Design review of an antibody Fv against high mobility group protein dsp1

The starting design was an antibody Fv that lay across a helical face of high mobility group protein dsp1 from Anaeramoeba ignava, mainly using CDR-H2 and the three VL loops.

Target, possibly a single domain of the protein: MSSSSNQKNLQKPKRPLSAFLIFCRENRETIKQQNPNMKMSELTKQLAEIWKSLTDEEKQIYQDQAQQLKNEYEIALRDYENQNN

Starting design: VH: DVQLQESGPSLVKPSQTLSLTCSVTGDSSDSDRWSWIRKFPGNRLEYMGYVILEDMTIYNPSLKSRISITRDTSKNQYYLDLNSVTTEDTATYYCANDADQYWGQGTLVTVSA VL: DIVLTQSPATLSVTPGNSVSLSCRASQSVSKFLHWYQQKSHESPRLLIKYANRLASGIPSRFRGRGRGTRFRLSINSVETEDFGMYFCQQDHNLLFTFGGGTKLEIK

Numbering is sequential along each chain, and residues without a VH or VL label belong to the target. CDR-H2 covered Ile31, Gln34, Gln46, Glu49 and Ile50. CDR-L3 reached Glu26 and Asn27, while CDR-L1 and CDR-L2 met the helix running from Glu57 to Gln65. All structures and effects on binding described here were computed, not measured. Each step was compared with the baseline, the best design up to that point.

Step 1 combined VH I52F, M56I and T57I with VL R53K. VH Ile52 had rested on Ile50, VH Met56 on Ile31, Gln46 and Ile50, and VH Thr57 had grazed Gln34; VL Arg53 had formed a salt bridge with Glu57. Predicted affinity fell sharply. No reliable pose emerged, leaving the cause unclear.

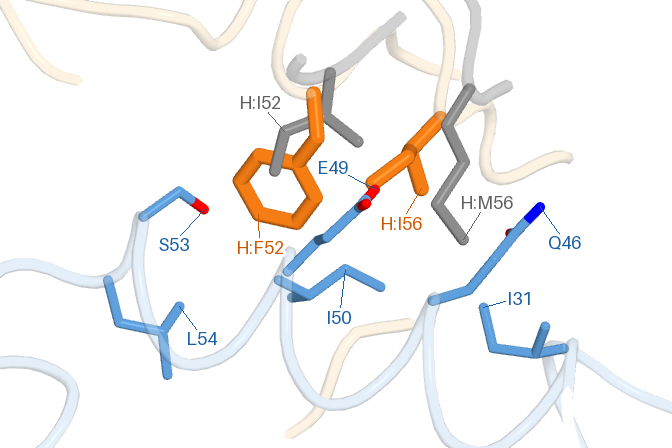
VH M56I and I52F near Ile31, Gln46 and Ile50, with old side chains gray, new ones orange and target residues blue. In every panel, a dashed line is a polar contact in that particular model; some don't hold up in repeat predictions, and the text doesn't count them.

Step 2 paired VH L53R with VL K31R, N93D and L95F. VH Leu53 had leaned on Glu49. VL Lys31 had no lasting contact, VL Asn93 had brushed Glu26, Asn27 and Thr30, and VL Leu95 had brushed Thr30. Computed binding went far down, with no dependable pose. An aspartate near Glu26 may have been repelled.

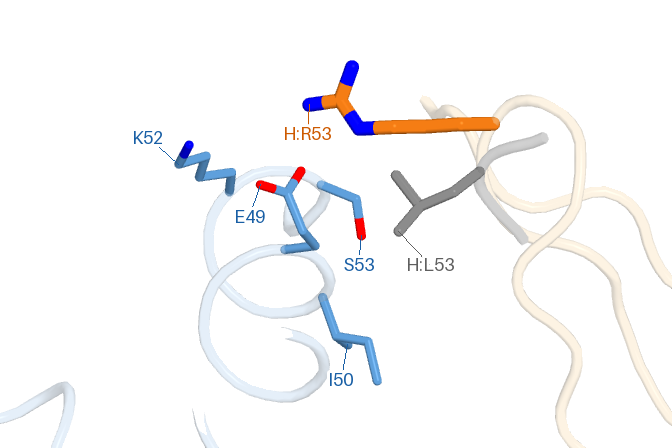
VH L53R near Glu49 and Ile50.

Step 3 tested VL H92F alone. The CDR-L3 histidine had lain against Glu26 and hydrogen-bonded to it, with its backbone bonding to Tyr62. The mutation was predicted to be strongly deleterious, and the model could not place the Fv with confidence. Phenylalanine cannot replace the bond to Glu26, which this baseline may have needed.

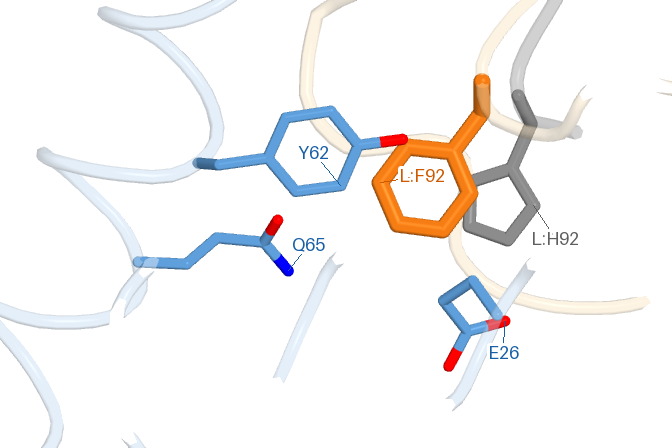
VL H92F near Glu26, Tyr62 and Gln65.

Step 4 made VL Y50F and N93R. VL Tyr50 had covered Glu57, Glu58 and Ile61, while VL Asn93 only skimmed Glu26, Asn27 and Thr30. Predicted binding was stronger, and both mutations entered the baseline. VL Phe50 kept the same neighbors, whereas VL Arg93 lay along Glu26, forming a salt bridge and a hydrogen bond to its backbone. That charge pairing was the likelier source of the gain, though it was not tested alone.

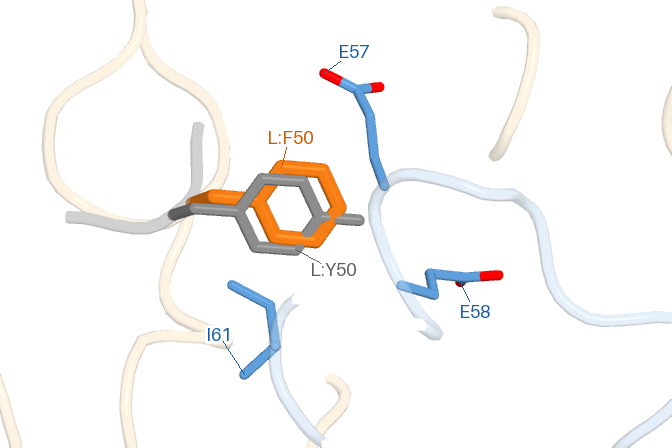
VL Y50F beside Glu57, Glu58 and Ile61.

Step 5 introduced VL R53Y and R93K, replacing the arginines paired with Glu57 and Glu26, respectively. The pair was predicted to destabilize the complex greatly, and no clear pose remained. Tyrosine lacks the charge, and lysine may lack the reach and hydrogen-bonding options of arginine.

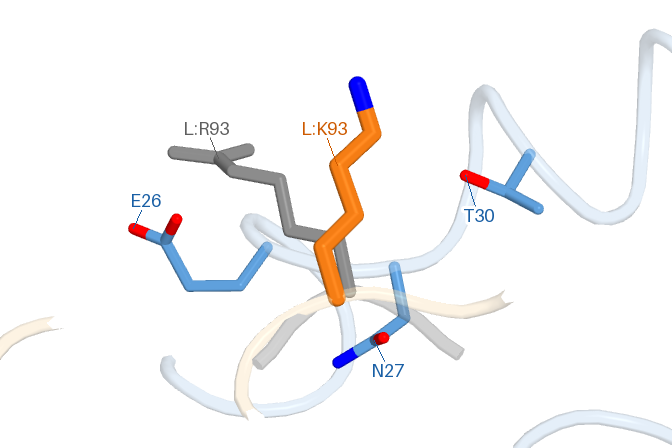
VL R93K near Glu26, Asn27 and Thr30.

Step 6 combined VH T57R and I58L with VL K49Y and R93S. VH Thr57 had grazed Gln34 and VH Ile58 had pressed against it; VL Lys49, in the framework, and VL Arg93 had salt bridges to Glu57 and Glu26. Predicted affinity dropped steeply, without a trustworthy pose. Removing positive charge opposite both glutamates was a plausible cause.

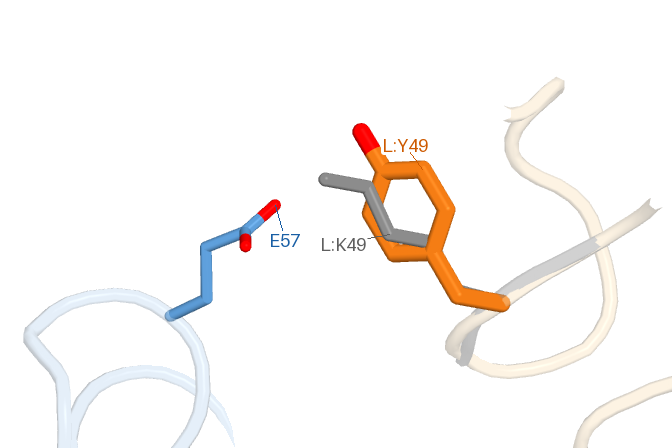
VL K49Y near Glu57, overlaid on the baseline pose.

Step 7 tried VL H92R, replacing the histidine that bonded to Glu26 and Tyr62. Predicted binding was much weaker, and the pose became uncertain. Despite the acid nearby, this site may suit a ring better than a long charged chain, especially with VL Arg93 already serving Glu26.

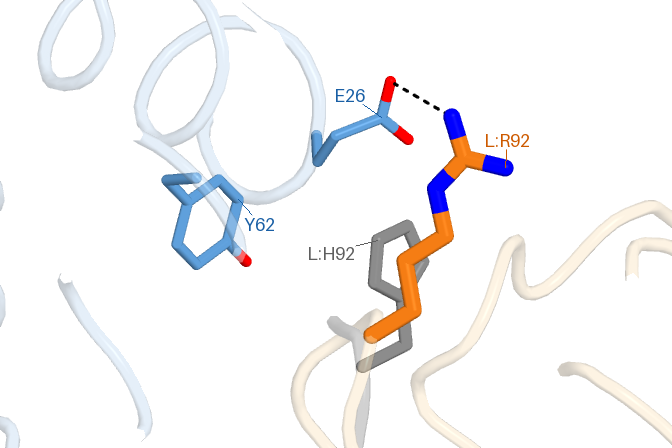
VL H92R near Glu26 and Tyr62.

Step 8 returned to VL H92F, with the histidine still bonded to Glu26 and Tyr62. This time computed binding went up, and the mutation was kept. The phenyl ring sat against Glu26 and Tyr62, although both hydrogen bonds and the VL Lys49 salt bridge disappeared. Only VL Phe50 and VL Arg93 distinguished this background from that of step 3. The arginine had probably taken over the polar role at Glu26, freeing its neighbor to pack.

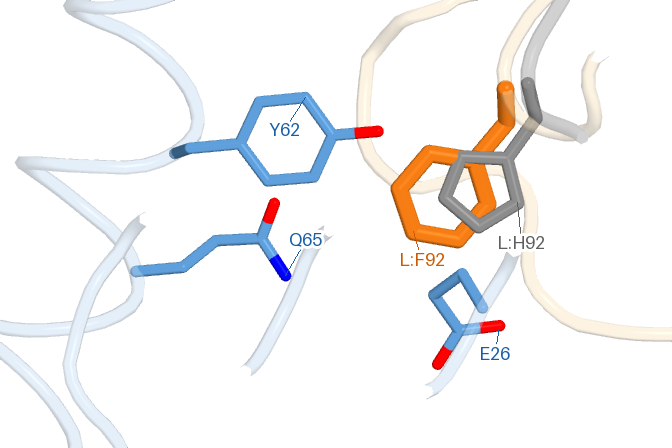
VL H92F beside Glu26, Tyr62 and Gln65.

Step 9 brought VH A99N together with VL F32G, F50Y and N52S. VL Phe32 had contacted Glu58, Ile61 and Tyr62, and VL Phe50 had contacted Glu57, Glu58 and Ile61; VH Ala99 and VL Asn52 had no steady partners. Predicted affinity rose, and the whole set was carried forward.

VL Gly32 only grazed Ile61, the restored VL Tyr50 lay on Glu57 and Ile61, VH Asn99 brushed Glu58, and VL Ser52 stayed clear. VL Gln27 gained a hydrogen bond to Glu26, and VL Ser30 traded its bond with Gln65 for one to the Ile61 backbone. VH Ile52 regained Ile50, VL Leu94 left Ile31, and VL Asp91 no longer sat close to the like charge of Glu58. Removing the bulky CDR-L1 ring may have let the Fv settle differently, but no mutation was isolated.

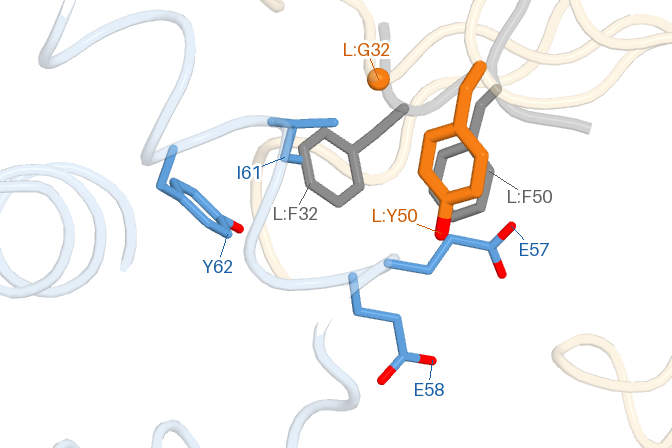
VL F50Y and F32G near Glu57, Glu58, Ile61 and Tyr62.

Step 10 made VL G32D and Y50R, changing the glycine beside Ile61 and the ring over Glu57 and Ile61. The combination was predicted to be highly deleterious and gave no credible pose. It probably put an acid too near Glu58 while uncovering Ile61.

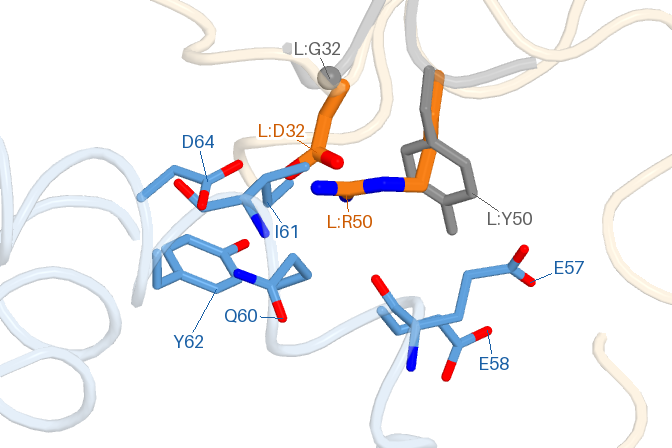
VL Y50R and G32D near Glu57, Glu58 and Ile61, overlaid on the baseline pose.

Step 11 joined VH I52Q to VL S30V, Y50W and L94T. VH Ile52 had touched Ile50, VL Ser30 the Ile61 backbone, VL Tyr50 both Glu57 and Ile61, and VL Leu94 had nestled among Phe23, Asn27 and Ile50. Computed binding went down heavily, and no pose was convincing. More polar residues around Ile50 and the loss of the serine hydroxyl could each have contributed.

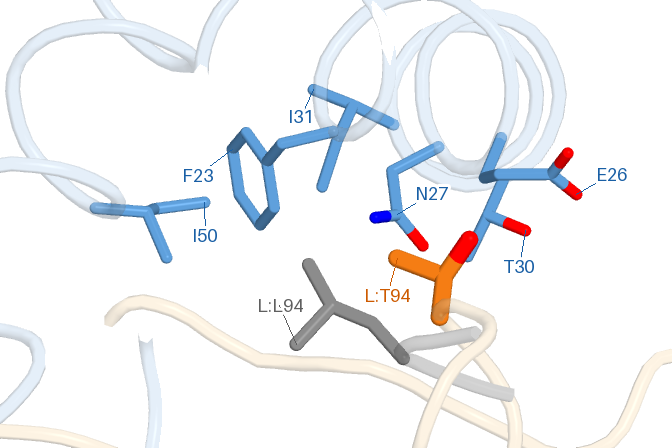
VL L94T near Phe23, Asn27 and Ile50, overlaid on the baseline pose.

Step 12 tested VL K49H and Y50R. The lysine was again paired with Glu57, and the tyrosine covered Glu57 and Ile61. Predicted binding was weaker. VL His49 offered Glu57 a hydrogen bond in place of the salt bridge, VL Arg50 contacted Glu57 and Gln60 but left Ile61, and VL Arg53 lost its packing against Glu57. Added positive charge apparently did not make up for these losses.

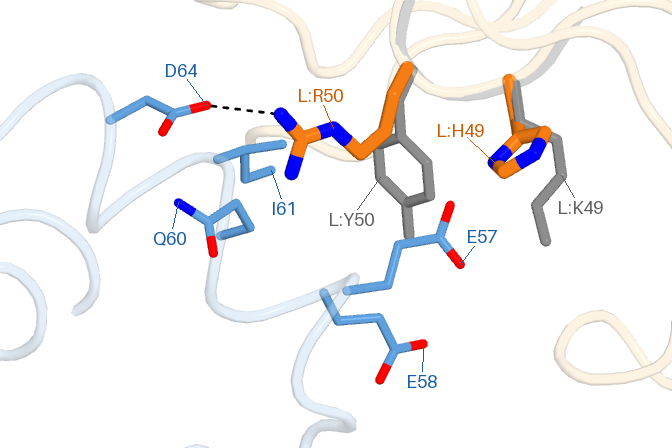
VL Y50R and K49H near Glu57, Gln60 and Ile61.

Step 13 combined VH L53R and M56R with VL D91L and L95D. VH Leu53 had lain on Glu49, Ile50 and Ser53, and VH Met56 on Gln46 and Ile50. VL Asp91 had skimmed Ile61 and Tyr62, and VL Leu95 had skimmed Thr30. The set was predicted to be roughly neutral and was not kept. VH Arg53 had no stable partner, VH Arg56 bonded to Gln46 and leaned on Glu49, and both VL positions stayed marginal. New contacts from VH Thr57 and VH Tyr59 to Gln34 may have offset losses at Ile50, Glu57 and the Glu26 backbone.

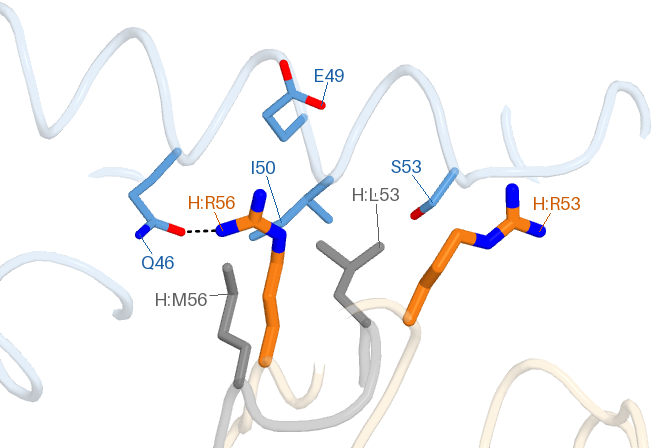
VH M56R and L53R near Gln46, Glu49 and Ile50.

Step 14 made VL Y50A and F92R. The tyrosine had covered Glu57 and Ile61, while the phenylalanine by now sat among Glu26, Ile61, Tyr62 and Gln65. Predicted affinity plunged, leaving no reliable pose. The likely cost was losing both rings from Ile61.

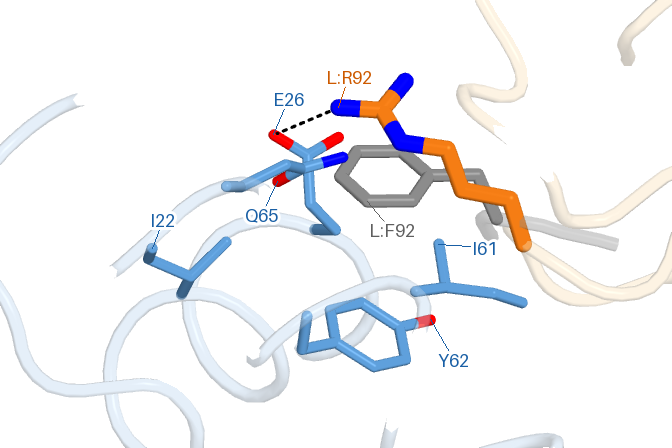
VL F92R near Glu26, Ile61, Tyr62 and Gln65.

Step 15 introduced VL S30F and F92D, replacing the serine bonded to the Ile61 backbone and the ring between Glu26 and Tyr62. The pair was predicted to destabilize the complex severely, and the Fv could not be placed reliably. Phenylalanine may have crowded the helix, and aspartate may have repelled Glu26.

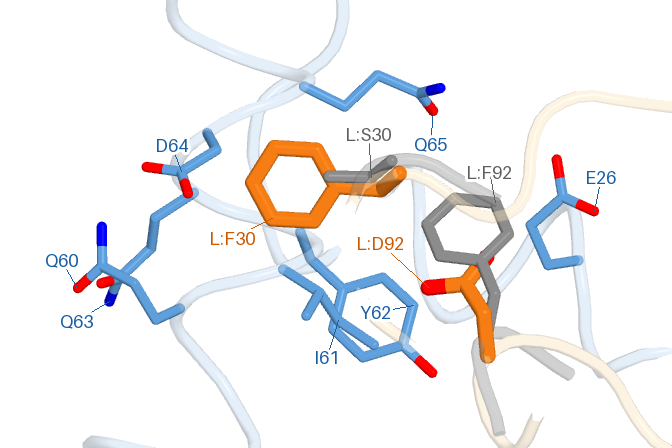
VL F92D and S30F near Glu26, Ile61 and Tyr62, overlaid on the baseline pose.

Step 16 combined VH I58L with VL S28N, F92L and R93F. VH Ile58 had grazed Thr30, Ile31 and Gln34, VL Ser28 had bonded to Gln65, VL Phe92 had sat between Glu26 and Tyr62, and VL Arg93 had held Glu26. Predicted binding was far weaker, with no settled pose. Leaving Glu26 without its charged partner was one plausible reason.

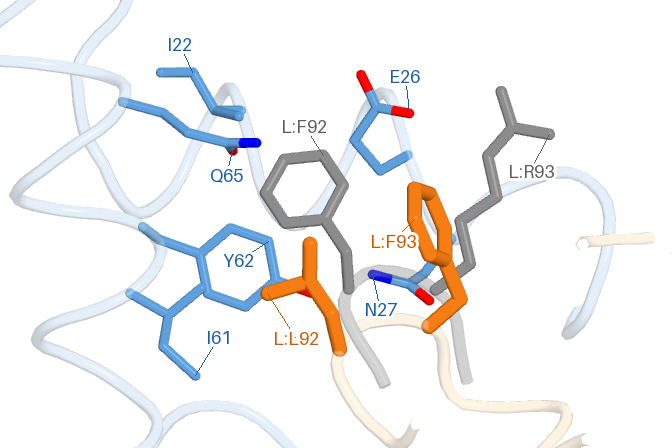
VL F92L and R93F near Glu26, Asn27 and Tyr62.

Step 17 tried VL G32Q and D91E. Both old residues had lightly touched Ile61, and the aspartate also Tyr62. Computed binding went down markedly. VL Gln32 pressed on Ile61, and VL Glu91 came close to Glu58. VL Leu94 regained Ile31, but VL Tyr50 left Ile61 and the hydrogen bonds from VL Gln27 and VL Ser30 vanished. Added bulk and charge repulsion seemed to undo much of the rearrangement from step 9.

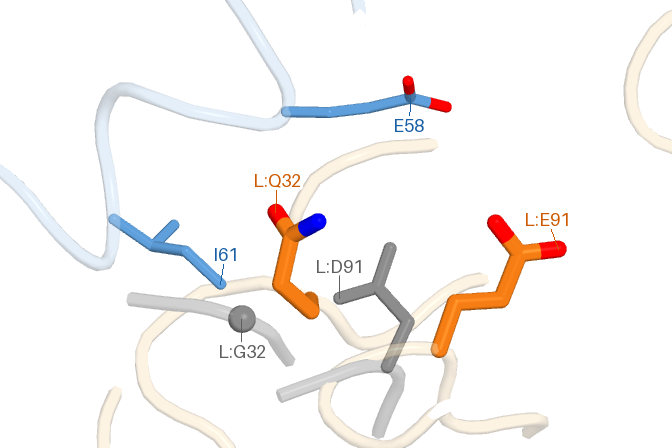
VL G32Q and D91E near Glu58 and Ile61.

The best design was the baseline from step 9, carrying VH A99N and VL F32G, N52S, H92F and N93R. Its predicted binding was far stronger than that of the starting design, and its interface was modelled with confidence.

Final design: VH: DVQLQESGPSLVKPSQTLSLTCSVTGDSSDSDRWSWIRKFPGNRLEYMGYVILEDMTIYNPSLKSRISITRDTSKNQYYLDLNSVTTEDTATYYCANDNDQYWGQGTLVTVSA VL: DIVLTQSPATLSVTPGNSVSLSCRASQSVSKGLHWYQQKSHESPRLLIKYASRLASGIPSRFRGRGRGTRFRLSINSVETEDFGMYFCQQDFRLLFTFGGGTKLEIK

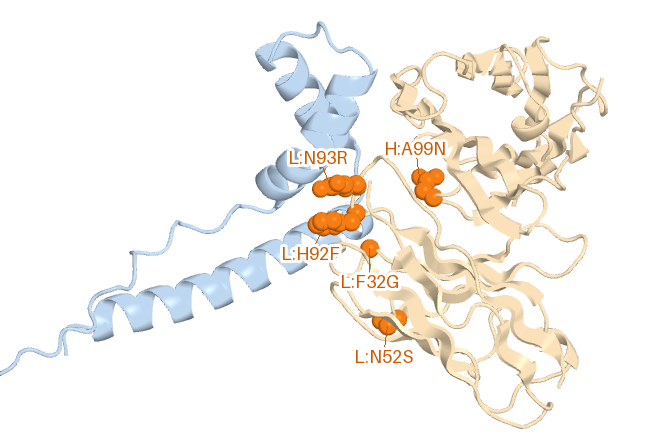
The final complex, with the target pale blue, the binder pale orange and side chains changed from the start as orange spheres.

The predictions favored positive charge opposite two target glutamates: VL Arg93 at Glu26, and VL Lys49 and VL Arg53 at Glu57. Between them, Ile61 and Tyr62 were best covered by rings, with tyrosine or phenylalanine at VL 50 and phenylalanine at VL 92, the latter only once VL Arg93 was present. The best design also had glycine at VL 32 and serines at VL 28 and 30, bonding to Gln65 and the Ile61 backbone. VL Leu94 and VH Ile52 gave Ile50 nonpolar cover, while VH Tyr59 and VH Lys64 met Gln34. VH 53 and 56 appeared more tolerant.

The predictions argued against arginine at VL 92 and, less firmly because those mutations came in groups, against acids reaching toward Glu26 or Glu58, replacing VL Arg93, removing the ring at VL 50, or adding bulk back at VL 32.